The starting design was a 112-residue nanobody (VHH) directed at the dynein light chain of Nosema. Binding is assessed here by computer alone, so every structure and outcome is a model's prediction rather than a measurement.

Target: MSDAQSVKEDKKESKEEPKNDEPVIEFDKSKKFPEEIKEEVRKALLPMLSKPSPTTISKNLVSMLNKKFGNGWNVVTGGHFSGSFTYIEGFYTECKVKDLVISIFKIYIPQK

Starting design: EVQLVESGGGLVQAGGSLRLSCVASGIISKLGGMAWYRQPPGNERDWVATIVGSLTVYADSVKGRFTVSRDNAKNTLYLQMNSLEPEDTATYYCWDIERKIWGQGTLVTVSS

The two are predicted to dock like this:
Amino acid sequence: MSDAQSVKEDKKESKEEPKNDEPVIEFDKSKKFPEEIKEEVRKALLPMLSKPSPTTISKNLVSMLNKKFGNGWNVVTGGHFSGSFTYIEGFYTECKVKDLVISIFKIYIPQK
Amino acid sequence: EVQLVESGGGLVQAGGSLRLSCVASGIISKLGGMAWYRQPPGNERDWVATIVGSLTVYADSVKGRFTVSRDNAKNTLYLQMNSLEPEDTATYYCWDIERKIWGQGTLVTVSS
């Protein structure tokens, strides 16, 4: 048992999990991203979390984002990967929910 | 050819305010997505803020103190800087996201 930390152990601190039946959608706080868009992402994610499918999540989020916030959105959902993306500064984030990691970012699409 | 020209920099005391302008010249129909960056003396260029459509997003170091806006009739991007601190001393550049061009920069010096 190497719980050097705290306890995580768990003790958890007694304080245990107050509610573990409600999914927590947590955005990476180190990434800057428009809050209005985070809220729309939360709304769209919640109905998909009872039976999550990474493919469905990615497709539905891209569709909603392009419709509401202009074209150029990309979403990657699921497992471990390594990548390098070009995106508009301030328009990249990641969120975690259950065992999923969802990367969300916008590229610039020129207007005619 | 499109050019970006920043202005409004200067010497200001800590706690003061400045408004920077970035005027786009040349044949353009309107400003698209734009950003502000700054380069402190002896350091690399850091992102400050982005505006795309009505969406704005700011670096943590300036959030609440700086406001980006634009006047499309004048093809001008603004950066209102309030509560300036010595750490805000830098050359400020505007960046046109679609055209990938930088302005020439305007120097802001904040004295204590």

Residues are numbered sequentially along each chain, without an antibody numbering scheme. The binder's CDR2 gathered around the target's F91: V52 also touched the target's I88, L55 reached its helical I37 and F69, and T50 hydrogen-bonded to the backbone of its E89. From the binder's framework, W47 rested on the target's K32, E89 and G90, and D60 formed a salt bridge with that K32. The binder's CDR1 and CDR3 met at the target's Y108.

The first mutant carried V57→F in CDR2, where the valine lay against the target's K32, F33, G90 and F91. Predicted affinity fell sharply. The model could not place this binder with confidence, perhaps because a rigid aromatic ring needed more room than these target loops allowed.

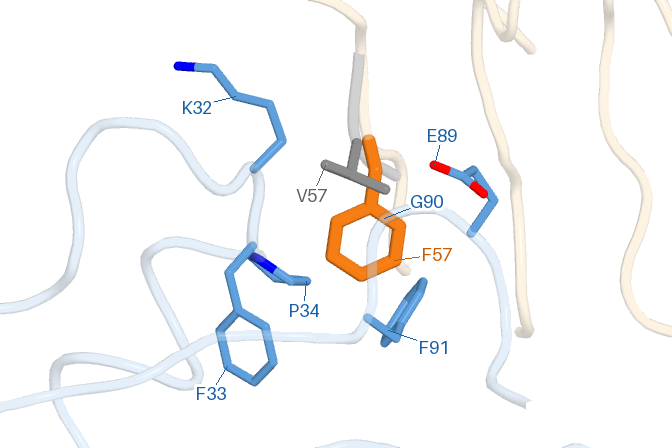
V57→F laid onto the earlier pose beside the target's K32, F33, G90 and F91, with the old side chain gray, the new one orange and target residues blue. These views use one predicted model apiece and draw its polar contacts as dashes; the text goes by what most predictions agree on, which may be fewer bonds.

In CDR1, G32→L replaced a glycine that only grazed the target's Y108. Predicted affinity was essentially unchanged, and the edit was not kept. The leucine reached the target's Q111, but the binder's G33 lost its backbone hydrogen bond to Y108, and the two effects may have cancelled.

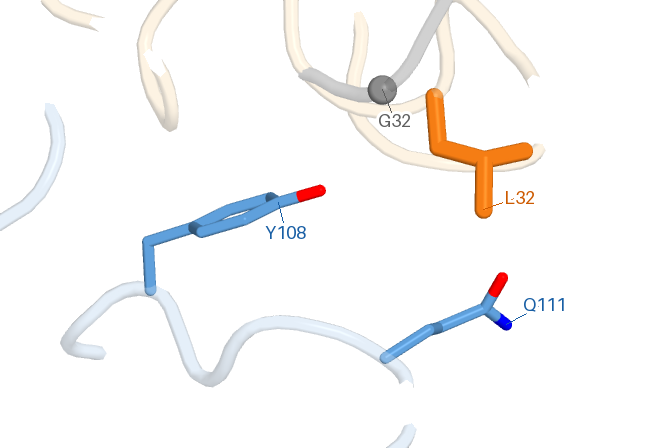
G32→L with the target's Y108 and Q111.

V57→E put an acid in place of the valine lying on the target's K32, F33, G90 and F91. Predicted affinity rose, and this mutant became the best design so far. The glutamate retained those neighbors, added P34 and hydrogen-bonded to the backbone of F33, while the binder's L55 gained contact with the target's K106. Loops often leave backbone groups exposed, which may explain why a polar side chain suited this site.

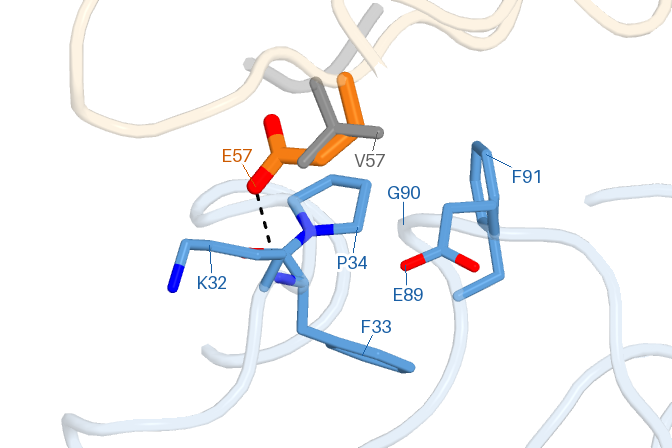
V57→E with the target's K32, F33, P34, G90 and F91.

Next door, T56→I changed a binder threonine that merely brushed the target's P34 and F91. The result was a fall in predicted affinity. Isoleucine made the same glancing contacts, so they offered no explanation, and threonine stayed.

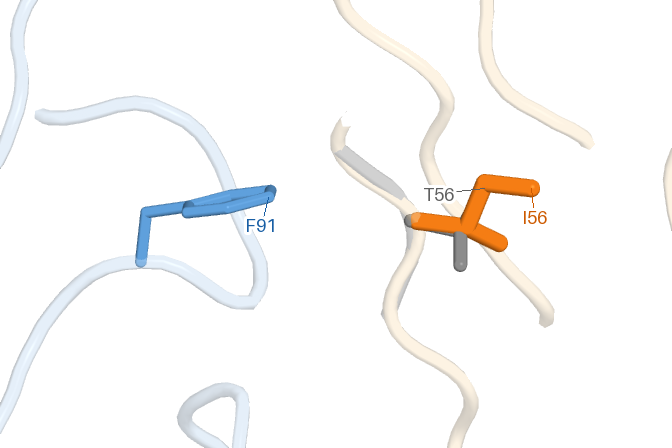
T56→I beside the target's F91.

E98→R reversed a charge in CDR3, where the glutamate now hydrogen-bonded to the target's Y108 and lay against both that ring and P110. Predicted affinity dropped steeply. No reliable pose emerged, leaving the cause uncertain, and the edit was discarded.

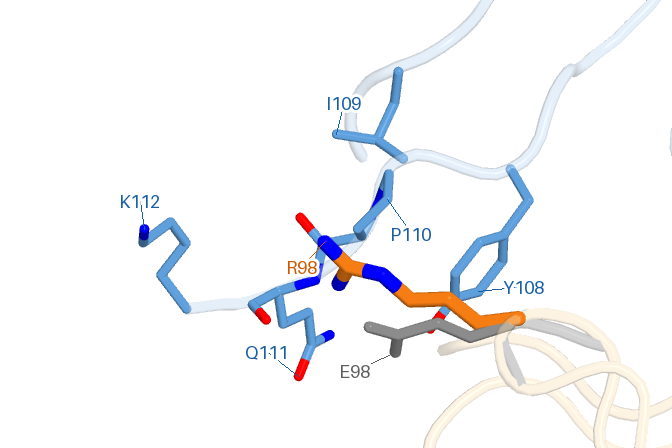
E98→R laid onto the earlier pose near the target's Y108, P110 and Q111.

The next mutant, G53→D, added a side chain to a CDR2 glycine that had no consistent contact with the target. Predicted affinity rose, and D53 joined E57 in the best design so far. The aspartate formed a salt bridge with the target's K106. An idle position had apparently been close enough to this lysine for a short acid to pair with it.

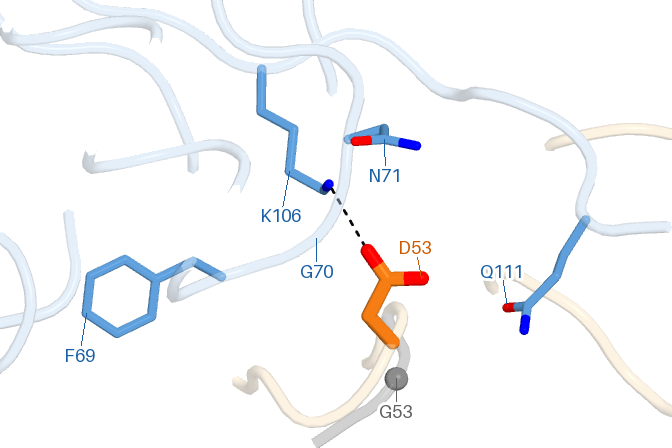
G53→D with the target's F69, N71 and K106.

E57→S shortened the binder glutamate that spanned the target's K32, F33, P34, G90 and F91 and bonded to the F33 backbone. With serine, predicted affinity rose, making this the best design so far. The side chain gave up K32 and F33, stayed against the others and hydrogen-bonded to the backbone of G90 instead. The site thus seemed to value a well-placed polar group more than negative charge or breadth of contact.

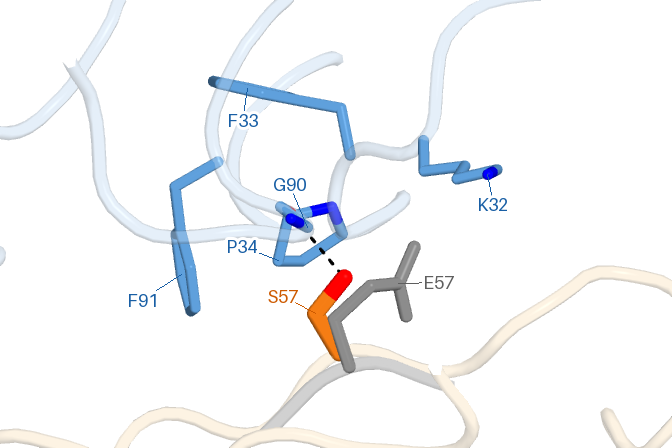
E57→S with the target's K32, F33, P34, G90 and F91.

L55→H altered the CDR2 leucine nestled among the target's I37, F69, F91 and K106. Predicted affinity fell, and leucine was retained. Histidine kept I37 and F69 but traded F91 and K106 for P34 and a hydrogen bond to E36, and the binder's S57 regained the target's F33. However, the binder's D53 lost its salt bridge, and its V52 lost the target's K106 and Y108. A polar ring probably sat differently on this largely hydrophobic patch, disturbing the rest of the loop.

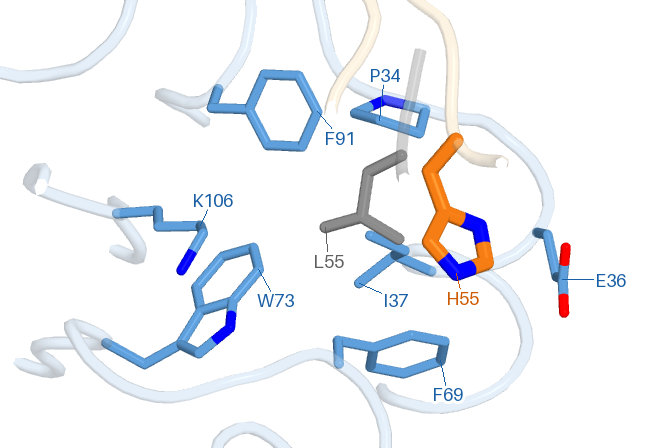
L55→H with the target's E36, I37, F69, F91 and K106.

In CDR3, I97→S replaced an isoleucine resting on the target's Y108. This lowered predicted affinity and was not carried forward. Serine found no lasting partner. Although the binder's L31 gained the target's Q111, its G33 lost the hydrogen bond to Y108, its V52 left that ring and its E98 left P110. The isoleucine's nonpolar bulk may have steadied this whole corner.

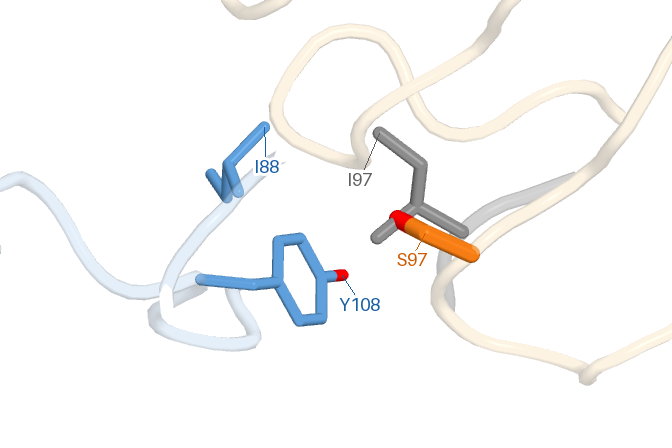
I97→S with the target's I88 and Y108.

T50→K placed a long, charged side chain where the binder's threonine touched the target's F91 and bonded to the backbone of E89. Predicted affinity fell a long way. The model settled on no dependable arrangement; lysine was plausibly too long to reproduce such a close backbone contact.

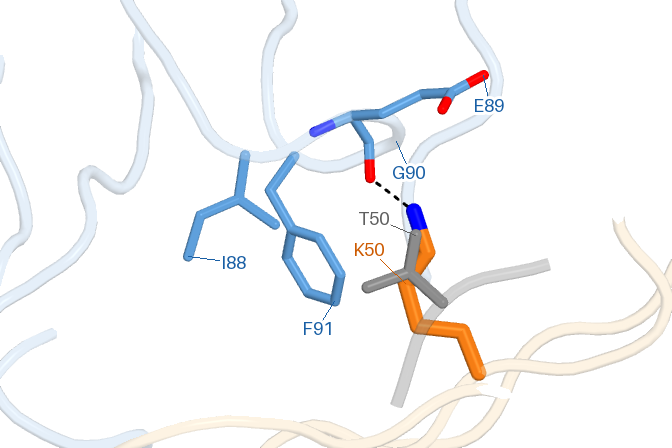
T50→K with the target's I88, E89, G90 and F91.

E98→R was then made in the binder carrying D53 and S57, again removing a glutamate that bonded to the target's Y108 and touched P110. Predicted affinity held about level, and glutamate remained. Arginine lay against Y108 without the hydrogen bond or the P110 contact, and the binder's G33 also lost its bond to Y108. The contacts did not explain why this edit had been so costly earlier, though the improved CDR2 may have made the binder more tolerant.

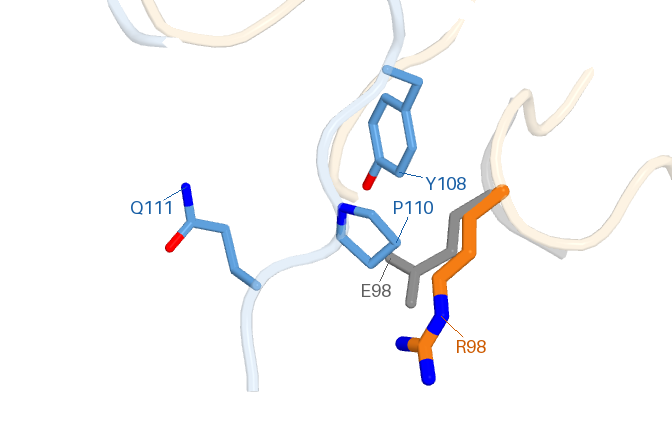
E98→R with the target's Y108, P110 and Q111.

V52→M lengthened a CDR2 valine that by now touched the target's I88, F91, K106 and Y108. A large fall in predicted affinity followed. Methionine kept all but Y108, yet the binder's G33 hydrogen bond, D53 salt bridge and L55 contact with K106 disappeared. The longer chain probably pushed its neighbors away from their partners, despite being hydrophobic like valine.

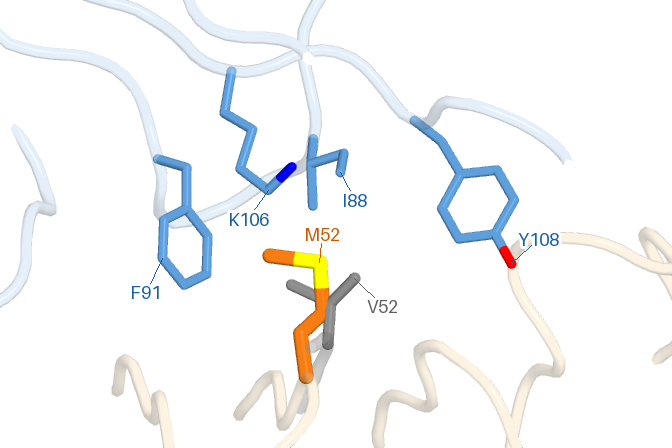
V52→M with the target's I88, F91, K106 and Y108.

G33→E gave a side chain to the CDR1 glycine whose backbone bonded to the target's Y108. Predicted affinity fell heavily. The glutamate lay on Y108 and formed a salt bridge with the target's K106, but the backbone bond vanished, the binder's D53 lost its own bridge, and V52 lost both target residues. The new acid seemed to displace existing interactions rather than add to them.

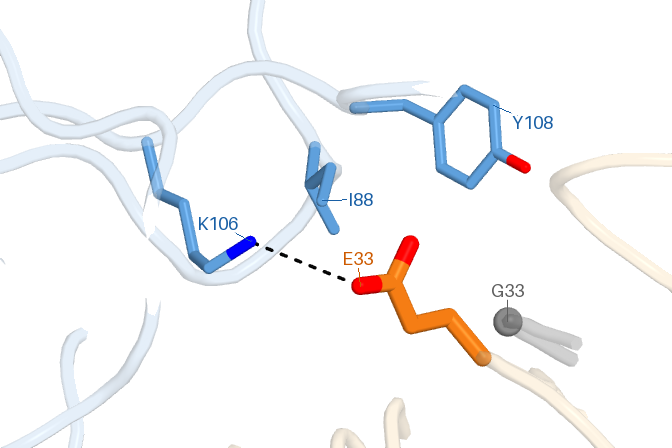
G33→E with the target's I88, K106 and Y108.

T50→F exchanged the binder threonine beside the target's E89 backbone and F91 for an aromatic residue. Here predicted affinity fell sharply. As with lysine, no trustworthy pose was found. Both replacements were larger and lacked the hydroxyl, so size, hydrogen bonding or both may have mattered.

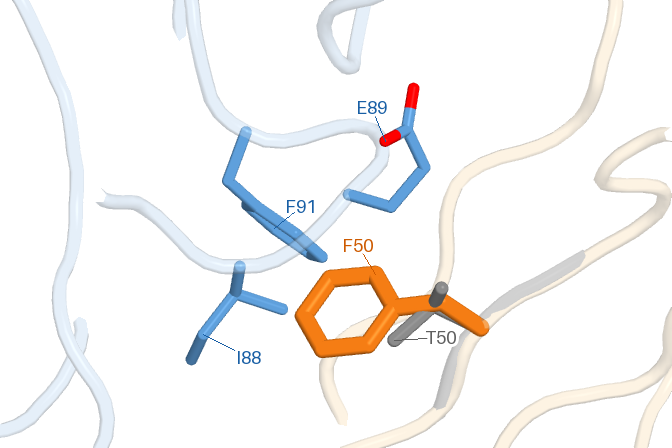
T50→F laid onto the earlier pose beside the target's I88, E89 and F91.

I97→T replaced the binder isoleucine on the target's Y108 with a smaller, polar residue of similar branching. Predicted affinity declined. Threonine still touched the ring, but the binder's G33 lost its bond to Y108 and its L55 lost the target's K106. Together with the serine mutant, this suggested a need for a larger nonpolar side chain.

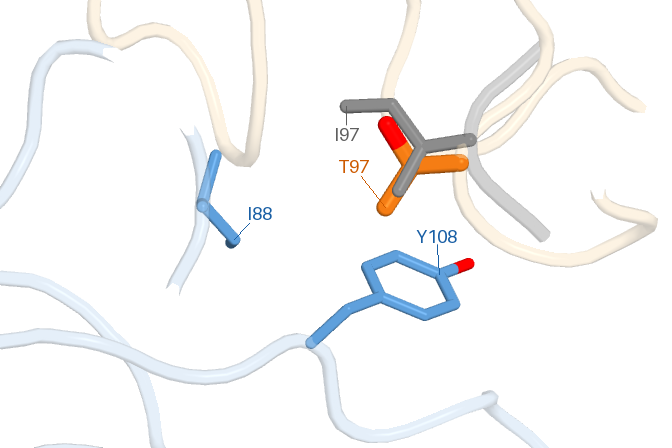
I97→T with the target's I88 and Y108.

L55→E introduced a charge at the binder leucine contacting the target's I37, F69, F91 and K106. The fall in predicted affinity was large. The pose was too uncertain to read, but burying a carboxylate among hydrophobic residues would probably cost more than the nearby lysine could repay.

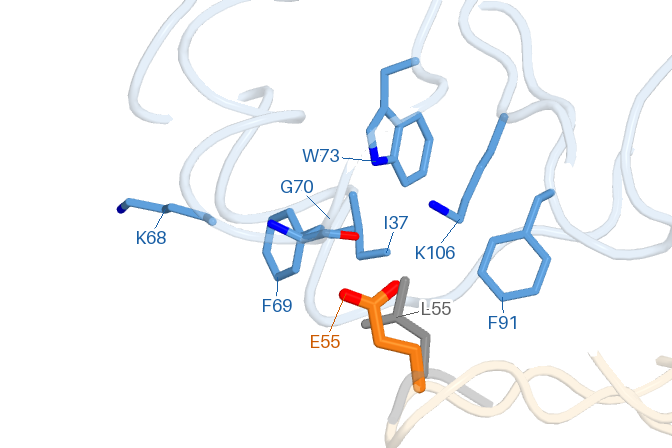
L55→E laid onto the earlier pose among the target's I37, F69, F91 and K106.

The best design overall carried G53→D and V57→S, the latter reached by way of glutamate. Its interface was modelled with confidence, and its predicted affinity was far above that of the starting design.

Final design: EVQLVESGGGLVQAGGSLRLSCVASGIISKLGGMAWYRQPPGNERDWVATIVDSLTSYADSVKGRFTVSRDNAKNTLYLQMNSLEPEDTATYYCWDIERKIWGQGTLVTVSS

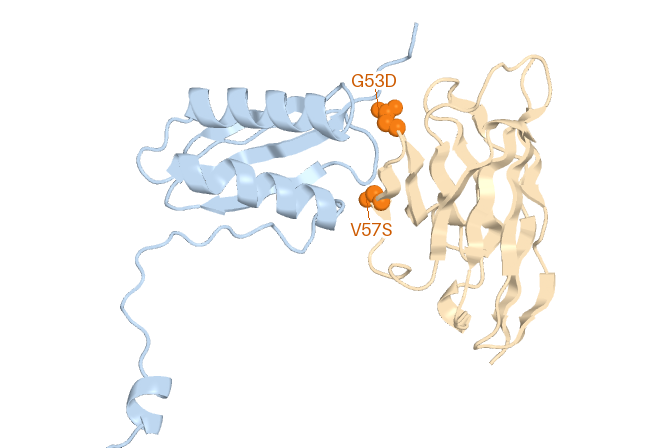
The whole final complex, with the target pale blue, the binder pale orange and the side chains that differ from the start as orange spheres.

Against this target, the predictions favor an interface centered on CDR2, with a compact valine at binder position 52 on the target's I88 and F91, and leucine at 55 on its I37, F69 and F91. Around these, they favor short polar side chains: threonine at 50 for the target's E89 backbone, serine at 57 for its G90 backbone and aspartate at 53 for its K106. The target's Y108 was best served by glycine at binder position 33 and isoleucine at 97, with glutamate at 98 the safer of the residues tried there. The binder's W47 also remained in the interface but was never varied. The predictions argue against extra bulk at binder positions 33, 50 and 52, an aromatic ring at 57, isoleucine at 56, polar residues at 55 or 97, and new contacts that come at the expense of the salt bridge to the target's K106.